Interviewer: An arginine juts from a helix at the edge of a patch of prolines and methionines. That is our site on virulence-associated protein A from Dichelobacter nodosus.

The target sequence is: MAKMKNPPHPGLMLKVMYLEPLGLNITETAEKLDMPRSALSEIVNAKRAISPEVAVKLEKAFPKHSASFWLRAQAGYALSRVNPHCADKVKPIKTSPLMESV

The starting minibinder, 80 residues long, is: MTFEEFKKEAEEKLKIVEKNSPNPEYRSDARILLEKVKEKREEELSQSQMNVILQVIQFIADNLDADADVFIKALFTLLN

Co-folded model of the target and the binder:
């Protein structure tokens, strides 16, 4: 039973939480954020991660949601895209014998 | 998706969170959000908003033991 749905990309969250309700287009928003239009377009279309610099700009423009909010959403999205088998060969590192010998 | 399908799915999944989240604050938040979904009118939400709201709710319902603070806050913004 497949129950692991991905969270939305934070750029899509930005679009539906702010751009659409405020009637802001990509060109206008990119100018207000002091960033390239193409970079913002890629973010909103889930092609580019929200960087820390962009997150700080988003906090300034939309103070209700902090830079931390955007970065945590980006981290959640990034983790959801990790191959579920990427760590199959990694085992917990045992420290008990070392701790007991101390 | 239709607005009626959105409401049915959103309410169903929010009830799962309200009943099953190990976090009492998330259970309380889900109850509040459930009432907000019930009160929404079709003209208040775009298709993209409905899709994102459902995607977020589904993610929380599928990951009940995860930190959902960001996603709960997003739902309050989208459903406000």
């Amino acid at each position: 039973m497949a129950k692991m749905k991905n969270p939305p990309h934070p750029g899509l969250m930005l679009k539906v939480m702010y751009l659409e309700p405020l009637g802001l287009n990509i060109t206008e928003t990119a100018e207000k954020l002091d960033m390239p239009r193409s970079a913002l377009s890629e973010i909103v279309n889930a092609k580019r991660a929200i960087s820390p610099e962009v997150a700080v700009k988003l906090e300034k423009a939309f103070p209700k949601h902090s830079a931390s909010f955007w970065l945590r959403a980006q981290a959640g999205y990034a983790l959801s895209r990790v191959n579920p088998h990427c760590a199959d060969k990694v085992k917990p590192i045992k420290t008990s014998p070392l701790m007991e010998s101390v | 998706m239709t607005f009626e399908e959105f409401k049915k799915e959103a309410e169903e999944k929010l009830k799962i969170v309200e009943k099953n989240s190990p976090n009492p604050e998330y259970r309380s938040d889900a109850r509040i959000l459930l009432e907000k979904v019930k009160e929404k009118r079709e003209e208040e939400l775009s298709q993209s908003q409905m899709n994102v709201i459902l995607q977020v709710i589904q993610f929380i319902a599928d990951n009940l033991d995860a930190d959902a603070d960001v996603f709960i806050k997003a739902l309050f913004t989208l459903l406000n």

Designer: Every structure and binding effect here is inferred by computation, and none is measured. Each design alters the parent sequence, meaning the best binder so far.

Interviewer: Binder Q55, on helix 3, hydrogen-bonds to the target's N6 backbone and rests against P7 and P8. Binder A74, on helix 4, grazes target M13, M17 and F69. Would Q55Y+A74I bind better or worse?

Designer: Far worse, by prediction. Y55 keeps those contacts and adds target M4, while I74 presses on target M13, M17 and F69. Binder V56 and F59 lose proline contacts, so the added bulk may unseat helix 3, though neither change can be blamed alone.

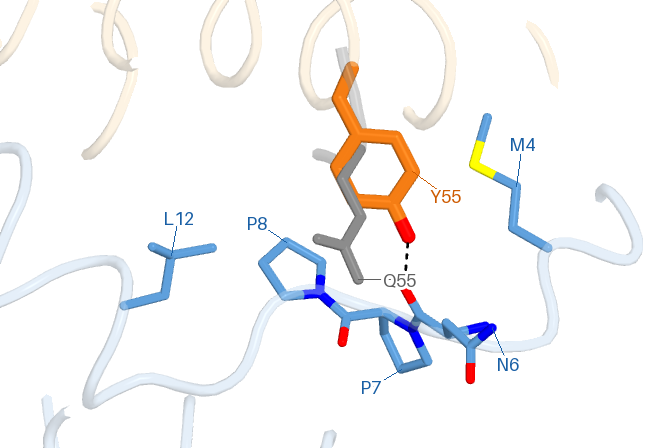
Q55Y, with the old side chain gray, the new one orange, and target M4, N6, P7, P8 and L12 blue. Throughout, dashed lines are the polar contacts of just the one model drawn; a bond that most other predictions lack is treated as absent in the text.

Interviewer: Is Q55S, shortening that same glutamine, a gain-of-affinity change?

Designer: No, it reduces predicted affinity. Serine touches only target P8 and is probably too short to reach the N6 backbone, a bond this parent sequence seems to benefit from.

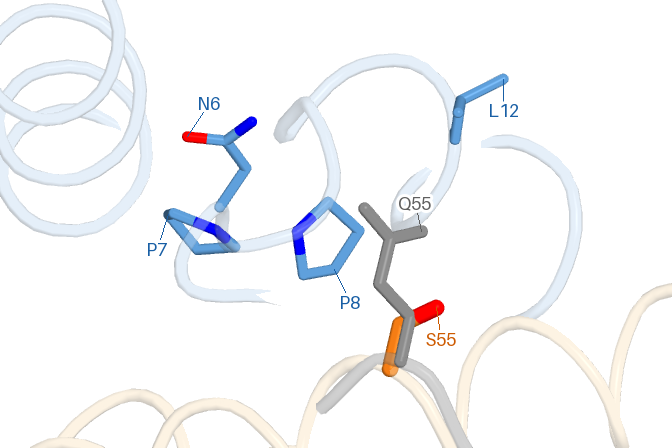
Q55S beside target N6, P7, P8 and L12.

Interviewer: Binder D62 lies against target K3, while T77 touches target M17 and hydrogen-bonds to H65. Is D62I+T77L predicted to be the better binder?

Designer: No, predicted worse. I62 meets target K5 instead. L77 still touches target M17 and H65 but has no hydroxyl for the hydrogen bond, which may account for part of the loss.

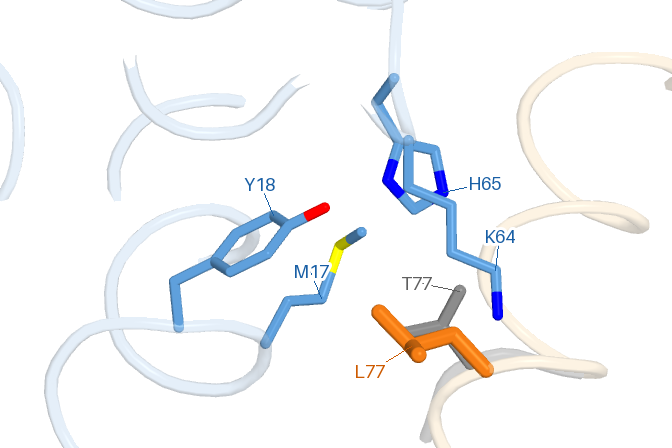
T77L near target M17, Y18, K64 and H65.

Interviewer: Binder Q49 hydrogen-bonds to the backbone of target V16. Tell me whether Q49R affects binding.

Designer: It seems to: predicted binding weakens greatly. Arginine only brushes target E20 and P21, and binder Q55 and V56 come away from target P8. The long, charged side chain may fit poorly enough to shift the helix.

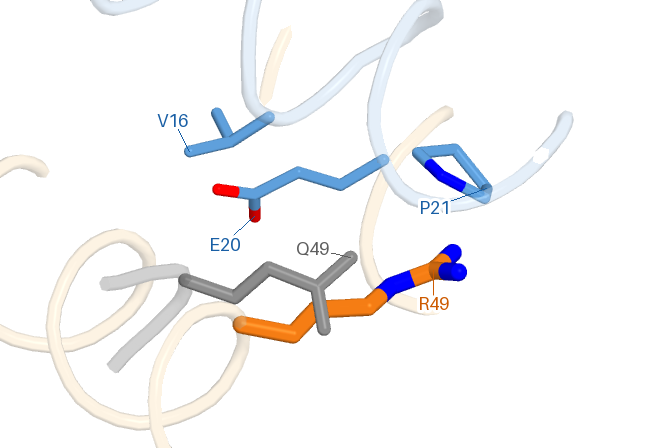
Q49R with target V16, E20 and P21.

Interviewer: Binder L78 nestles against target V16 and M17. Up, down or flat for L78V?

Designer: Down, as modelled. Valine touches the same residues, so its contacts don't explain the drop. Perhaps the shorter side chain fills this greasy spot less well.

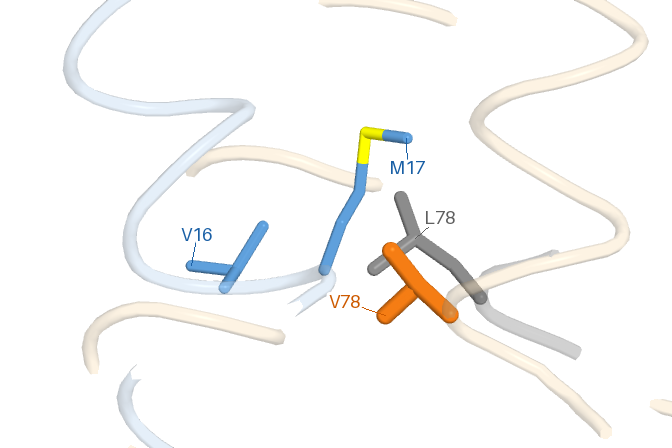
L78V against target V16 and M17.

Interviewer: Back to binder Q55, on the target's N6 and prolines, and D62, on target K3. Would Q55S+D62E bind better or worse?

Designer: Worse than the parent sequence, by prediction. E62 forms a salt bridge with target K3, and S55 touches target M4 and P8. Apparently that doesn't repay the lost backbone bond.

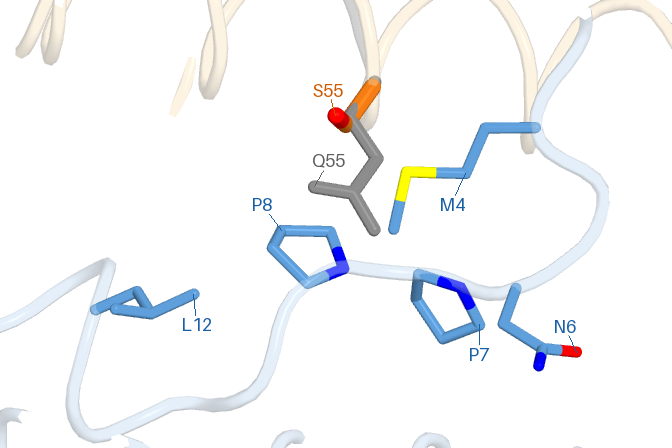
Q55S among target M4, N6, P7, P8 and L12.

Interviewer: D67, in a binder loop, forms a salt bridge with that arginine, target R72. Does D67Q gain affinity?

Designer: No, computed affinity falls. Neutral glutamine hardly meets R72, which suggests the negative charge matters here.

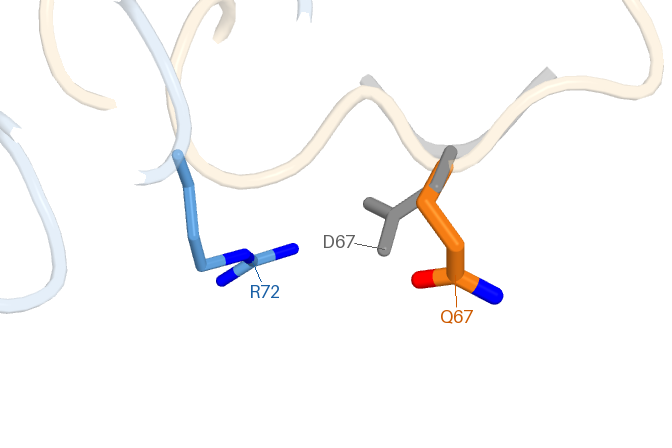
D67Q beside target R72.

Interviewer: Q55M replaces the amide bonded to target N6 with a nonpolar chain of similar length. Is it the better binder?

Designer: No, predicted worse. Methionine touches only target P8 and cannot donate that hydrogen bond. Length alone seems insufficient.

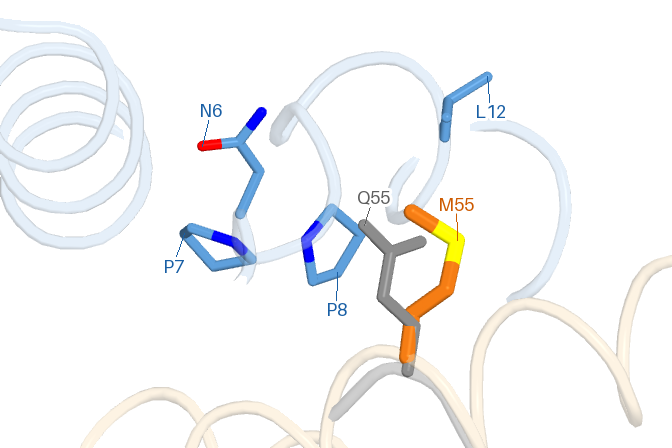
Q55M with target N6, P7, P8 and L12.

Interviewer: Binder Q49 bonds to target V16's backbone, and D62 leans on target K3. Does Q49V+D62W affect binding?

Designer: It doesn't appear to in the predictions, so the starting binder remains the parent sequence. V49 merely skims target V16 and E20, while W62 spreads across target A2 through K5 and bonds to K3's backbone. A gain may be cancelling a loss.

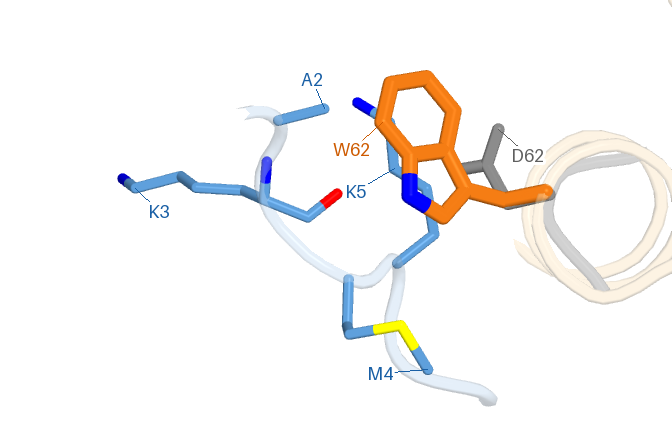
D62W along target A2, K3, M4 and K5.

Interviewer: On helix 3, binder Q58 has no lasting target contact, and F59 lies along target K5, N6 and P7. Up, down or flat for Q58R+F59Y?

Designer: Up, by prediction, and this becomes the parent sequence. R58 also finds no stable partner, and Y59 keeps an aromatic ring on target N6 and P7. The contacts don't explain the gain or say which change supplies it.

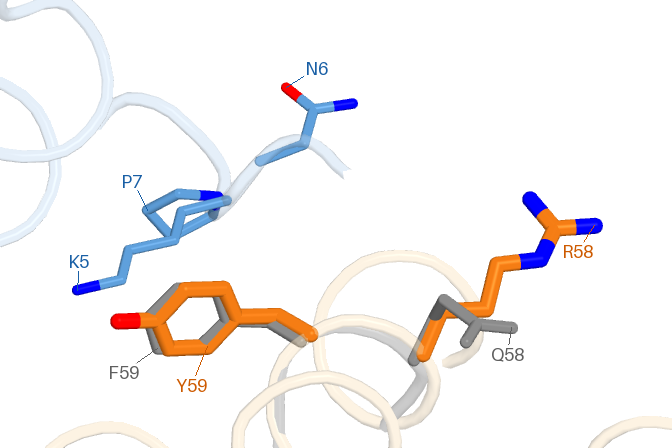
Q58R+F59Y near target K5, N6 and P7.

Interviewer: Binder D67 pairs with target R72, and V70, on helix 4, sits against target F69, R72 and A73. Would D67E+V70E bind better or worse?

Designer: Far worse, as computed, and the binder can no longer be placed reliably on the target. Forcing a charge into valine's largely nonpolar seat is a likely cause, but the longer acid at 67 could contribute.

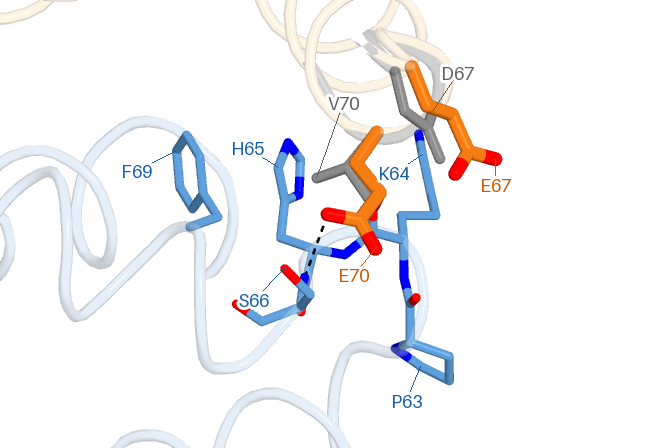
D67E+V70E, with the old binder laid onto the new pose, near target P63, K64, H65, S66 and F69.

Interviewer: Binder T77 touches target M17 and bonds to H65. Is T77S a gain-of-affinity change?

Designer: No, predicted affinity is about the same, so threonine stays. Serine loses the packing but keeps the bond to H65. Together with the leucine design, that suggests the hydroxyl is the useful part.

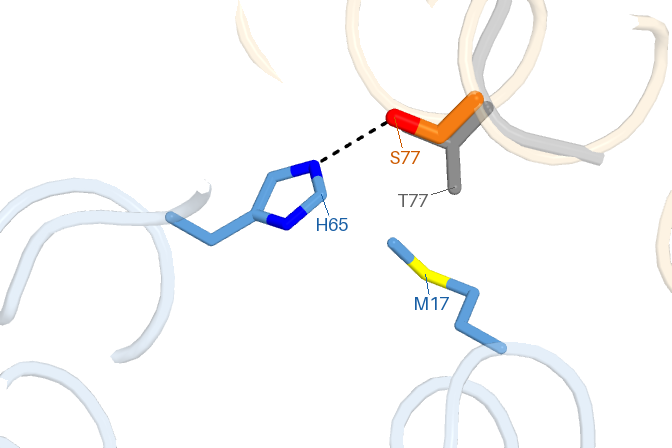
T77S beside target M17 and H65.

Interviewer: Binder N51 makes no regular contact with the target, and F71 rests on target P7. Is N51E+F71Y the better binder?

Designer: Yes, predicted better, and both changes carry forward. E51 stays clear of the target and Y71 still rests on P7. Aromatic rings suit proline, but the old residue had one too, so the source of the gain is unclear.

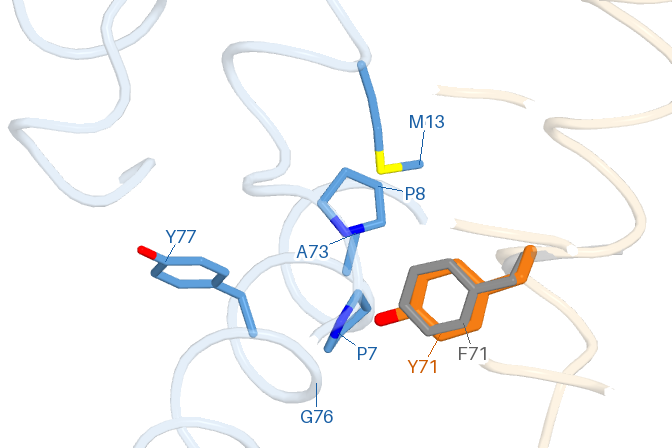
F71Y among target P7, P8, M13, A73, G76 and Y77.

Interviewer: Binder V56, on helix 3, touches target P8. Tell me whether V56M affects binding.

Designer: It seems to: predicted binding improves slightly, and M56 joins the parent sequence. It stays on P8, while binder Y71 now reaches target M13. Flexible methionine may let this nonpolar cluster settle more snugly.

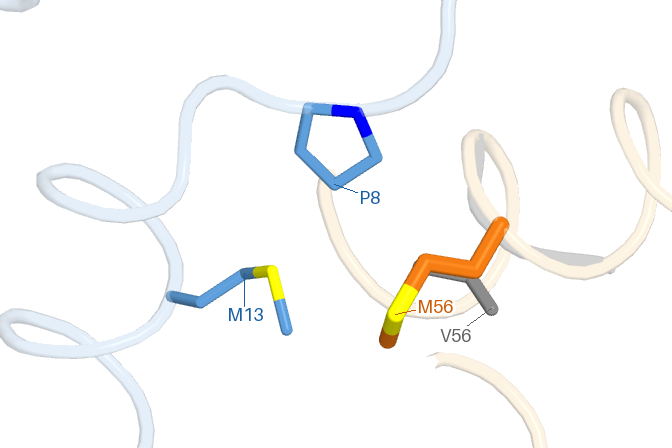
V56M with target P8 and M13.

Interviewer: Binder E25, on helix 2, has no settled target partner. Q55 now bonds to the backbones of target N6 and P7 and lies on both prolines. Up, down or flat for E25K+Q55S?

Designer: Flat, by prediction, so neither is kept. K25 has no partner either, and S55 only grazes target N6 and P8. Serine was costly earlier, so perhaps the improved interface depends less on glutamine, or a new salt bridge from binder D62 to target K5 compensates.

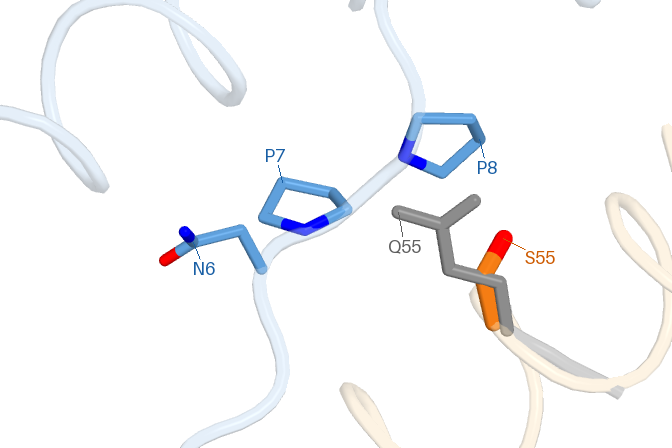
Q55S near target N6, P7 and P8.

Interviewer: Binder S48 now just brushes target V16 and E20, and Y59 covers target N6 and P7. Would S48N+Y59F bind better or worse?

Designer: Neither; it is modelled as about the same, and the parent sequence stands. N48 hydrogen-bonds to target E20, and F59 keeps the ring's contacts. The tyrosine hydroxyl may be dispensable, unless N48 masks its loss.

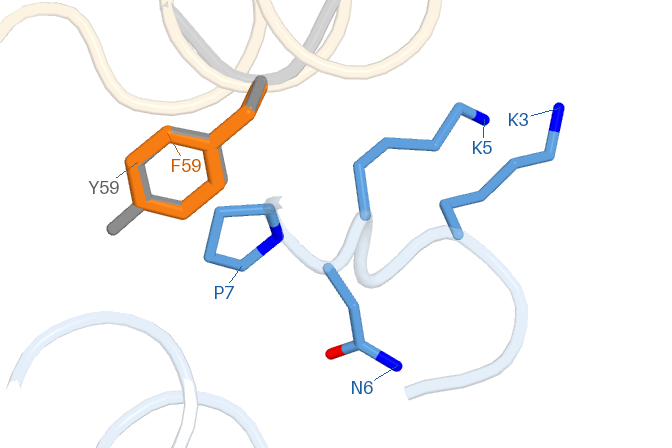
Y59F alongside target K3, K5, N6 and P7.

Interviewer: Binder D69, on helix 4, also forms a salt bridge with target R72. Does D69A gain affinity?

Designer: No, expected affinity is essentially unchanged, and D69 stays. Alanine scarcely reaches R72. Binder D67 may be the partner that matters more, though a new salt bridge from binder E9 to target K3 could also cover the loss.

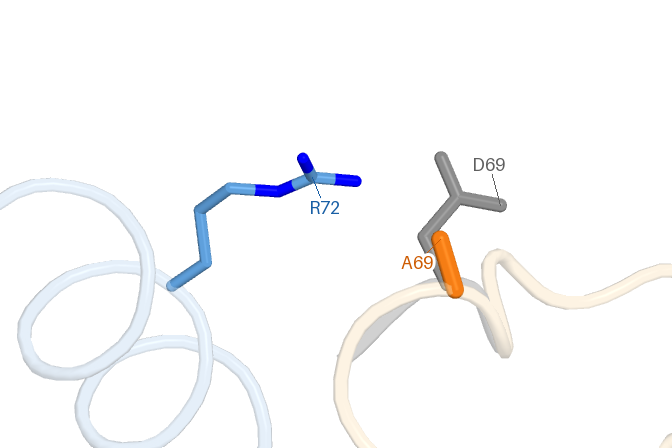
D69A beside target R72.

Interviewer: Binder Q49 bonds to the target backbone at V16, and Q55 does so at N6 and P7. Is Q49M+Q55S the better binder?

Designer: No, predicted comparable, and it isn't adopted. M49 lies against target V16 and P21, while S55 skims target M4, N6 and P8. New nonpolar packing may offset the missing hydrogen bonds.

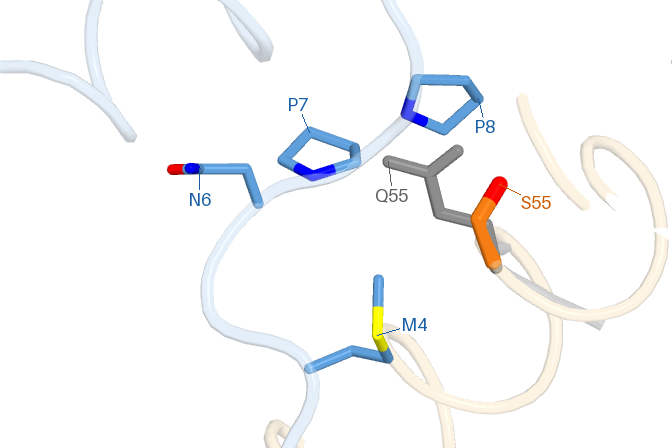
Q55S with target M4, N6, P7 and P8.

Interviewer: Binder Q55 holds that same target loop, while D62 now only grazes target K5. Does Q55L+D62F affect binding?

Designer: It doesn't appear to, as computed, so the parent sequence stays. L55 touches target M4 and P8, and F62 lies on target K3 and K5. Again, packing plausibly stands in for backbone bonds.

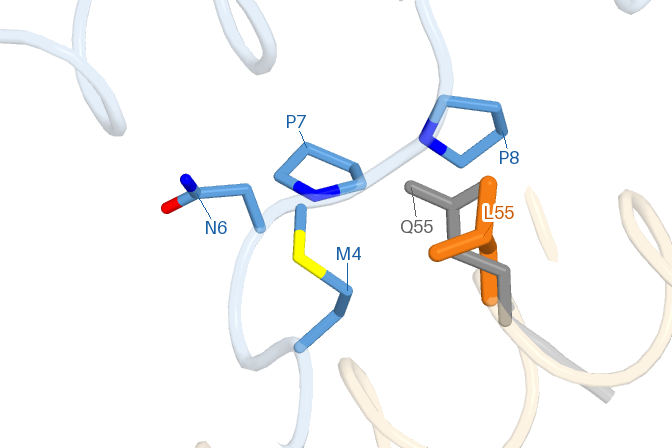
Q55L against target M4, N6, P7 and P8.

Interviewer: Which design comes out best overall?

Designer: The one carrying N51E+V56M+Q58R+F59Y+F71Y. It is predicted to bind far better than the start, with a confidently modelled interface.

Its sequence is: MTFEEFKKEAEEKLKIVEKNSPNPEYRSDARILLEKVKEKREEELSQSQMEVILQMIRYIADNLDADADVYIKALFTLLN

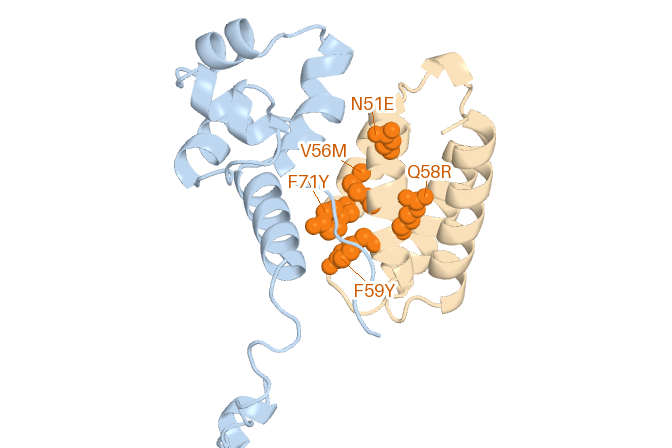
The final complex, with the target pale blue, the binder pale orange and side chains that differ from the start as orange spheres.

Interviewer: So what does this target want from a binder?

Designer: The predictions favor a nonpolar core supplied by binder helices 3 and 4. Aromatic rings at 59 and 71 cover target P7, and methionine at 56 is slightly preferred to valine on target P8. Binder V52 meets target P8 and V16, L78 covers target V16 and M17, and V70 sits against target F69, R72 and A73.

Around that core, they favor aspartate at binder 67 for target R72 and a small hydroxyl-bearing side chain at 77 for target H65. Glutamines at binder 49 and 55 reach the target backbone. Both can be replaced in some combinations, particularly once the rest of the interface improves, but no such design comes out ahead. The acid at binder 69 looks optional.

They argue against arginine at binder 49, shortening L78 to valine and neutralizing D67. They also strongly disfavor added bulk at 55 and 74 together, and glutamates at 67 and 70 together.